# Edits to an antibody Fv directed against a HicA family toxin

Target, a type II toxin-antitoxin system HicA family toxin: MVSEEPTRKLTKRLRAAGFTPGNTVGSHTKWSHELGPTVSVPDGHRTISPGVVRQVNAAIAQAREAKGTTE

Starting Fv: VH: EVQLVESGGGLVQPGGSLRLSCAASGFTIRRLKMSWVRQAPGKGLEWVASINAKDGSTDYADSVKGRFTISADTSKNTAYLQMNSLRAEDTAVYYCARVGNNQNHAPLWGQGTLVTVSS VL: DIQMTQSPSSLSASVGDRVTITCRASQDISDYLAWYQQKPGKAPKLLIYSASFLRSGVPSRFSGSGSGTDFTLTISSLQPEDFATYYCQQGYSSRGTFGQGTKVEIK

The two are predicted to dock like this:
């Protein structure tokens, strides 16, 4: 279960995880990681819905998994 | 640090076989995509084969299909390229690469191993 | 397969020059385009992914643009370490085909 999240906090988490914002189509911006993971975020809104927060959490987890386990 | 190290290259006669290894360190390959890319002397880069180590699915360039087999052994954290029925045009440096999720680009490459197919 | 056509195949330039390399795909590949730099005897190095995203650690003088079929790599002010061969690669399919390469040489 996740709750909605302030946009600034969510985009800070994305940047800390190595994602960079790219093109905006409509209200959504593509955030992309050099190892492949991507997620589309309506980062012009003040808050981000729980559905999109789950997608961001999954993308960050995919980026962490793509980096592999810490060795 | 993360790295990929290829081995197994060498001189082989036409019609022969060779198995290349790509050992990964600093990360585990079990949920990742890996590819082999080759470069003939003085030529450009050519994609050869890809494997998704998570589900074992593979794809091959038409020039090698039926002759080469890509595989992964997640317990050894190593990808392989079995090359059979080798031809002179297979002479190249063979790189293994880790392929990005969703975008099929290659953020990490090994140093390459040379395969020479010659009488 | 998706064919990737680079131009020019080679170019001569001086330090400080603005360099532009183009890559054209035989079909729409959205923004699934990567650029690599390769120096003699070395493996390729990823510079740009998703057409315009600069890989961390790559100098900001490198930039990429384009979507669909036409893509451009630009070096805003060429440095001595930038003399190399550059490749584009489509990432639209798992078959990851490359352009033929562009050699950037000292004028």
């Amino acid at each position: 279960m996740v709750s909605e999240e302030p946009t600034r906090k969510l985009t800070k988490r994305l940047r800390a995880a190595g994602f960079t914002p790219g093109n905006t189509v409509g209200s959504h911006t593509k955030w992309s990681h050099e190892l492949g993971p991507t997620v589309s975020v309506p980062d012009g809104h003040r808050t981000i819905s729980p559905g999109v927060v789950r997608q961001v959490n999954a993308a960050i987890a995919q980026a962490r998994e793509a980096k592999g386990t810490t060795e | 640090e993360v790295q990929l190290v290829e081995s197994g290259g060498g001189l082989v006669q036409p019609g022969g076989s060779l198995r290349l290894s790509c050992a990964a360190s600093g990360f585990t390959i079990r949920r990742l995509k890996m590819s082999w890319v080759r470069q003939a002397p003085g030529k450009g880069l050519e994609w050869v084969a890809s494997i998704n180590a998570k589900d074992g699915s593979t794809d091959y360039a038409d020039s090698v299909k039926g002759r080469f087999t890509i595989s992964a052994d997640t317990s050894k954290n190593t990808a392989y390229l079995q090359m059979n029925s080798l031809r002179a045009e297979d002479t190249a440096v063979y790189y293994c690469a880790r392929v990005g999720n969703n975008q099929n680009h290659a953020p990490l490459w090994g140093q390459g191993t040379l395969v020479t197919v010659s009488s | 397969d998706i064919q990737m056509t680079q131009s020019p195949s080679s170019l001569s330039a001086s330090v400080g020059d603005r360099v532009t390399i183009t890559c054209r795909a035989s079909q729409d590949i959205s923004d699934y385009l990567a650029w690599y730099q390769q120096k003699p005897g070395k493996a390729p190095k990823l510079l740009i992914y998703s057409a315009s995203f600069l890989r961390s650690g790559v100098p900001s003088r490198f930039s990429g643009s384009g979507s669909g079929t036409d893509f451009t790599l630009t070096i805003s002010s060429l440095q001595p370490e930038d003399f190399a061969t550059y490749y584009c690669q489509q990432g639209y399919s798992s078959r990851g085909t490359f352009g033929q390469g562009t050699k950037v040489e000292i004028k």

Binder residues carry the prefix H: (heavy) or L: (light) and are numbered sequentially along each chain; target residues have no prefix. All structures and binding effects described here were computed, and none was measured.

The site comprised strand residues Thr20 to Gly22, the strands and loop between Lys30 and Thr38, and a helix running into the tail, from Gln62 to Glu71. Initially, the light chain engaged the strands and Glu34, CDR-H3 gathered around Leu35, and CDR-H1 reached Glu65.

## H:G26Q/L:Y32D

Applied to the starting design, H:G26Q/L:Y32D was predicted to be detrimental to binding. H:Gly26 in CDR-H1 had only grazed Lys67 and Thr69, and L:Tyr32 in CDR-L1 had no stable contact. The mutant could not be placed reliably on the target, and these sparse contacts did not explain the loss.

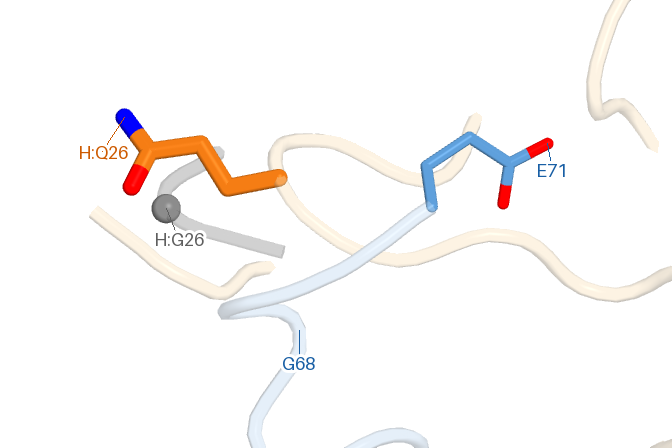
H:G26Q with Gly68 and Glu71, showing the old residue in gray, the new side chain in orange and target residues in blue. Only one of the repeated predictions is pictured each time, with dashes for its possible hydrogen bonds; the discussion ignores those that don't recur across predictions.

## H:N102H/L:Y49L

In the starting design, H:N102H/L:Y49L greatly reduced predicted binding. Framework residue L:Tyr49 had rested against Ser32, His33 and Glu34 and hydrogen-bonded to the Glu34 backbone, whereas H:Asn102 in CDR-H3 only brushed the target. Losing the aromatic ring was a plausible cause, but the edits were not separated and the mutant's binding geometry was uncertain.

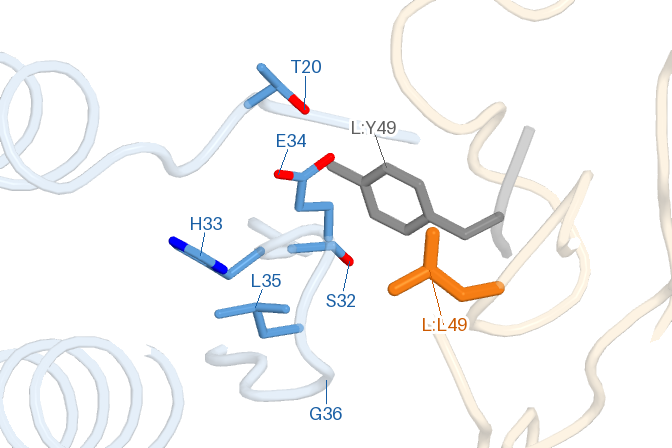
L:Y49L with Thr20 and Ser32 to Gly36.

## H:R98A/H:N102R

Modelling indicated that H:R98A/H:N102R, both in CDR-H3, weakened the interface. H:Arg98 had bridged Leu35 and the Ala66 backbone, a span too long for alanine. The second edit put a large cation at a position that had lightly touched Gly36 to Thr38 and Gln62. No dependable arrangement of the complex emerged, and the starting design was retained.

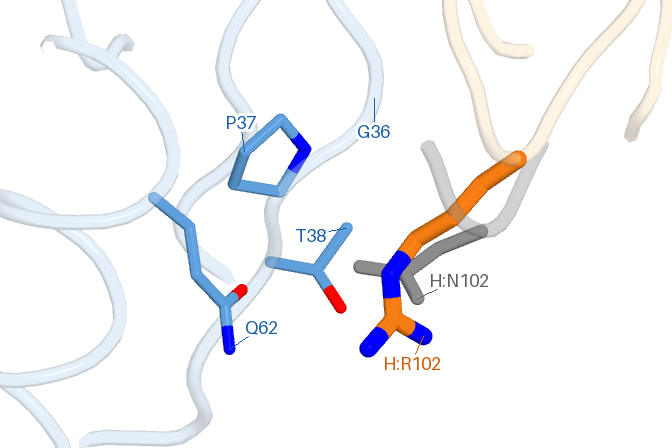
H:N102R with Gly36, Pro37, Thr38 and Gln62.

## H:T28Y

H:T28Y was predicted to benefit binding. H:Thr28 in CDR-H1 had scarcely reached Gly68 and Thr69. Tyrosine lay along Thr69, Thr70 and Glu71, hydrogen-bonded to Glu71 and formed a main-chain hydrogen bond with Gly68. H:Arg30 also gained packing against Glu71 and a hydrogen bond to its backbone. The broad ring probably gave the tail a surface to settle on. This mutant became the best design so far.

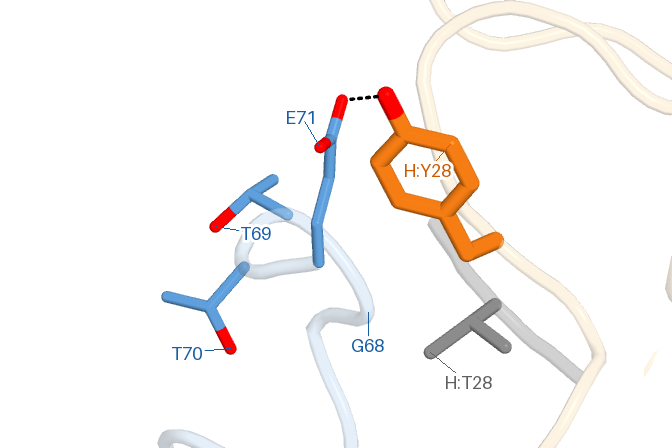
H:T28Y with Gly68 to Glu71.

## H:F27H/H:Q103W

In the H:T28Y background, H:F27H/H:Q103W reduced computed binding. Histidine preserved the contact of H:Phe27 with Gly68. In CDR-H3, tryptophan replaced hydrogen bonds to Ser32 and the Gly36 backbone with packing against Gly36 alone. Bulk may have been a poor substitute for these polar bonds, although the histidine could also have contributed.

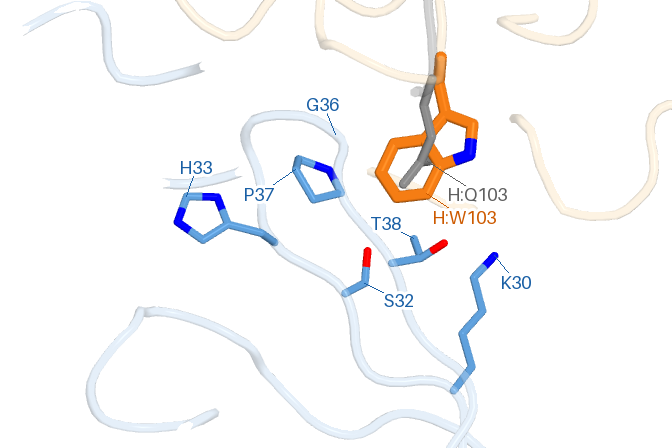
H:Q103W with Lys30, Ser32, His33 and Gly36 to Thr38.

## H:L32I/H:K54L

H:L32I/H:K54L weakened the modelled interface. H:Leu32 in CDR-H1 had sat against Ala66, which the β-branched isoleucine hardly reached. In CDR-H2, replacing H:Lys54 with leucine removed a salt bridge to Glu65. Elsewhere, H:Gln103 lost its bond to Gly36, while H:Arg98 gained contact with Leu35 and L:Tyr49 bonded to the Ser32 backbone. These gains apparently did not offset a looser hold on the helix.

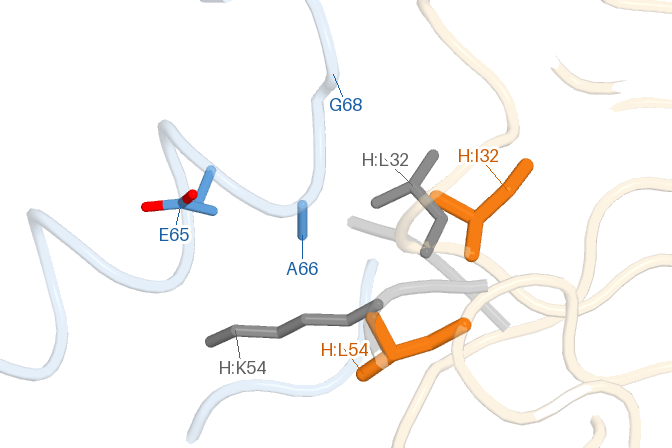
H:L32I/H:K54L with Glu65, Ala66 and Gly68.

## H:R31Y/H:Q103K

Applied to the best design so far, H:R31Y/H:Q103K was predicted to impair binding. Tyrosine lay against Glu65, as H:Arg31 had. Lysine touched Gly36 but lost both hydrogen bonds of H:Gln103 and brought a positive charge near Lys30, suggesting repulsion. The contact of H:Tyr28 with Thr69 and the bond from L:Tyr49 to Glu34 also disappeared. Neither edit was assessed alone.

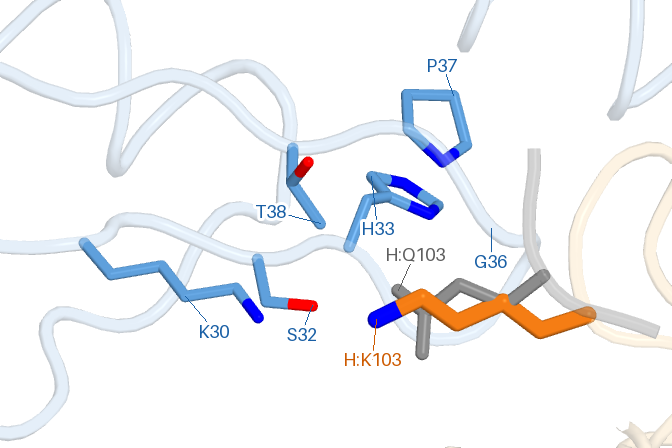
H:Q103K with Lys30, Ser32, His33 and Gly36 to Thr38.

## H:F27I/H:N101V

In the same background, H:F27I/H:N101V greatly boosted predicted binding. Isoleucine maintained the contact with Gly68. In CDR-H3, valine kept the main-chain hydrogen bond to Leu35 and extended the packing from Ala66 to Gln62, suggesting that a compact nonpolar group suited this helix face. H:Asn102 exchanged contact with Gly36 for a hydrogen bond to Gln62, and H:His105 gained packing against Leu35. Both edits were carried forward with H:T28Y as the best design so far.

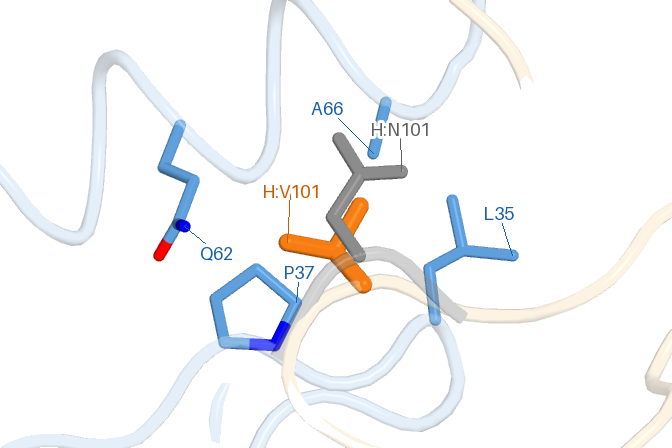
H:N101V with Leu35, Pro37, Gln62 and Ala66.

## H:Y28F/L:F53Y

Modelling indicated that H:Y28F/L:F53Y left the interface about as strong as before. H:Phe28 retained the tyrosine's tail packing and main-chain bond to Gly68. In CDR-L2, L:Tyr53 kept the contacts with Thr20, Gly22, Lys30 and Ser32 and added a hydrogen bond to the Lys30 backbone. The rings seemed to matter more than the hydroxyls, although opposing effects could have cancelled. Neither edit was kept.

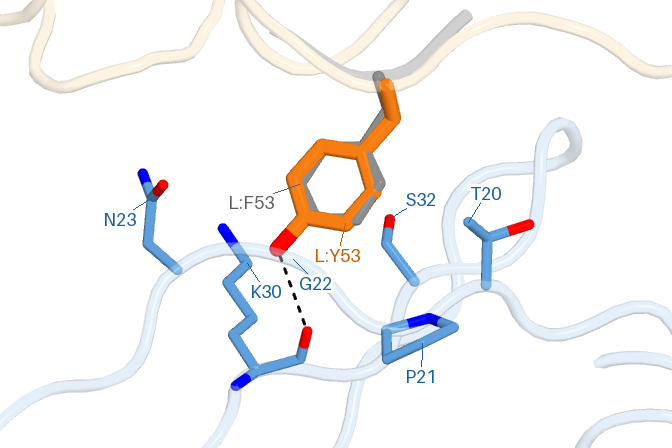
L:F53Y with Thr20 to Asn23, Lys30 and Ser32.

## L:F53T

L:F53T was predicted to be detrimental to binding. Phenylalanine had covered Thr20, Gly22, Lys30 and Ser32, whereas threonine reached only Thr20. The L:Ser56 backbone also lost its bond to Glu34, and H:His105 its packing against Leu35. A short side chain appeared unable to span the neighbouring strands.

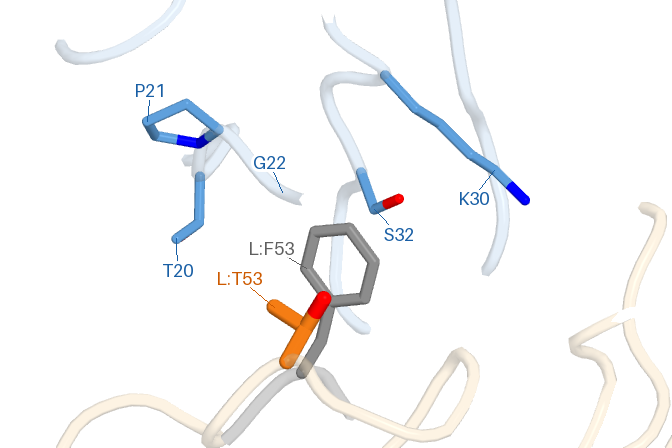
L:F53T with Thr20 to Gly22, Lys30 and Ser32.

## H:V101S

In the best design so far, H:V101S reduced expected binding. Serine preserved the main-chain bond to Leu35 but gave up the packing against Gln62 and Ala66, and H:His105 no longer rested on Leu35. This single edit supported a role for the nonpolar valine side chain, without establishing its share of the earlier gain alongside H:F27I.

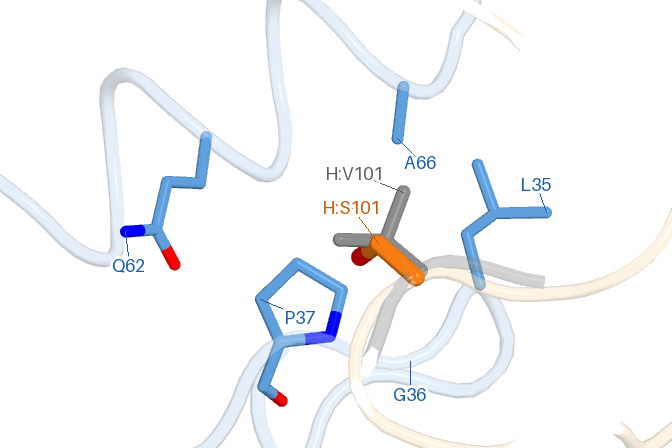
H:V101S with Leu35 to Pro37, Gln62 and Ala66.

## L:Y49F

L:Y49F left the computed interface strength essentially unchanged and was not adopted. Phenylalanine still lay against Ser32, His33 and Glu34, although the hydrogen bond to the Glu34 backbone was lost, as was the contact of L:Phe53 with Thr20. The hydroxyl therefore appeared dispensable when the ring remained.

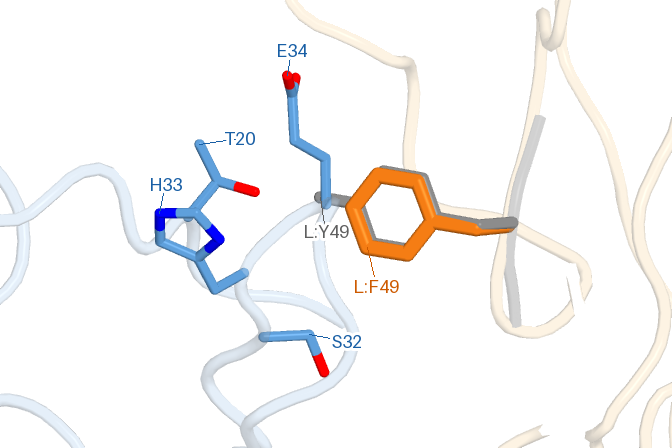
L:Y49F with Thr20, Ser32, His33 and Glu34.

## H:R30H/H:R98Y

H:R30H/H:R98Y was predicted to be highly detrimental to binding. Tyrosine preserved the bond of H:Arg98 to the Ala66 backbone and added packing against Leu35 and Ala66. Histidine, however, lost the bond of H:Arg30 to the Glu71 backbone and made no lasting contact. H:Tyr28 lost its packing against Thr69 and Glu71, as did H:His105 against Leu35. Partial release of the tail may have outweighed the new contacts.

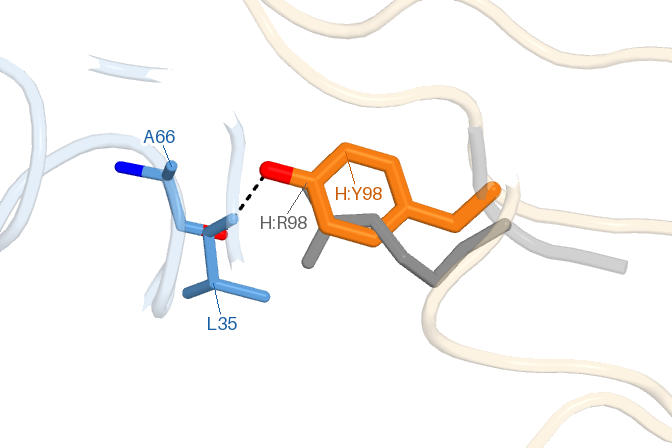
H:R98Y with Leu35 and Ala66.

## L:R55T

L:R55T did not appreciably alter predicted binding and was not retained. L:Arg55 in CDR-L2 had lain against Glu34 and formed a salt bridge with it, whereas threonine only skimmed it. The ion pair apparently added little, perhaps because L:Tyr49, L:Ser56 and H:His105 also held Glu34.

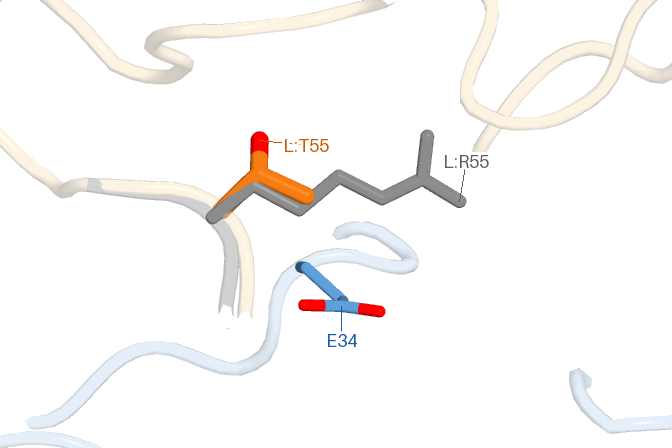
L:R55T with Glu34.

## H:R30L/H:P107L

Modelling indicated that H:R30L/H:P107L severely weakened the interface. H:Leu107 in CDR-H3 contacted Leu35 as proline had, but H:Leu30 lost the bond to the Glu71 backbone. Packing again disappeared between H:Tyr28 and both Thr69 and Glu71, and between H:His105 and Leu35. The recurrence implicated H:Arg30, although it was never replaced alone, and removing proline might also have loosened CDR-H3.

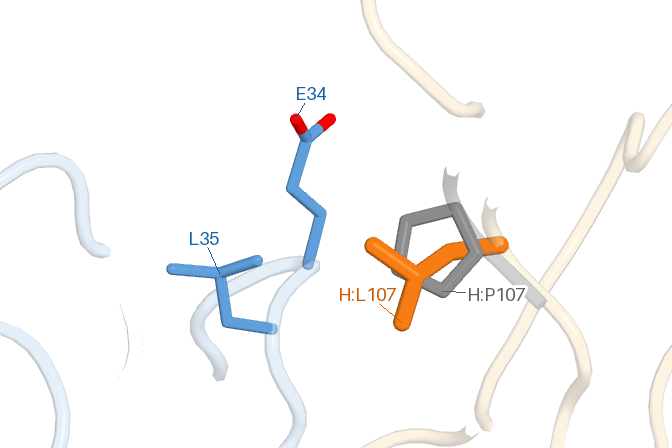
H:P107L with Glu34 and Leu35.

## H:F27I/H:T28Y/H:N101V in combination

The best design overall carried H:F27I/H:T28Y/H:N101V. It was predicted to bind far better than the starting Fv, with moderate confidence in the modelled interface.

Final Fv: VH: EVQLVESGGGLVQPGGSLRLSCAASGIYIRRLKMSWVRQAPGKGLEWVASINAKDGSTDYADSVKGRFTISADTSKNTAYLQMNSLRAEDTAVYYCARVGVNQNHAPLWGQGTLVTVSS VL: DIQMTQSPSSLSASVGDRVTITCRASQDISDYLAWYQQKPGKAPKLLIYSASFLRSGVPSRFSGSGSGTDFTLTISSLQPEDFATYYCQQGYSSRGTFGQGTKVEIK

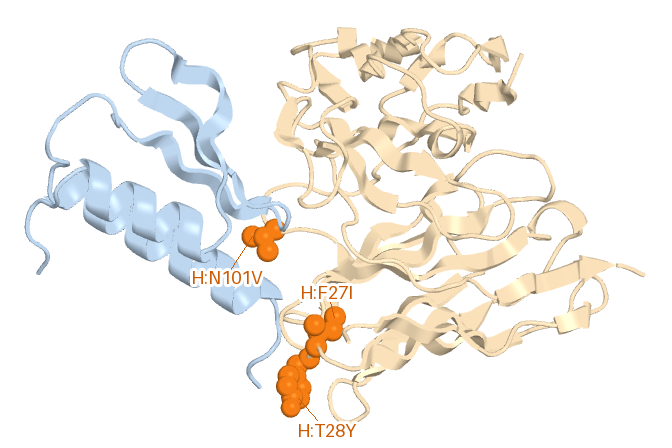
The final complex, with the target in pale blue, the binder in pale orange and side chains differing from the start as orange spheres.

## What the predictions favored

The predictions favored packing across the tail, helix and strands together. The tail was best served by an aromatic ring at H:28, probably supported by H:Arg30. At H:101, nonpolar valine covered Gln62 and Ala66 while its backbone bonded to Leu35; it arrived with H:Ile27, whose own contribution remained unknown. On the strands, phenylalanine or tyrosine was accommodated at L:49 and L:53. Around Leu35, packing by H:His105 accompanied the large gain and was missing from several weaker mutants.

The clearest changes to avoid were small polar residues at H:101 and L:53. Paired edits argued more tentatively against tryptophan or lysine at H:103, against leucine at L:49, and against replacing H:Arg30, H:Leu32, H:Lys54, H:Arg98 or H:Pro107. By contrast, either the L:Tyr49 hydroxyl or the L:Arg55 salt bridge at Glu34 could be given up at little predicted cost.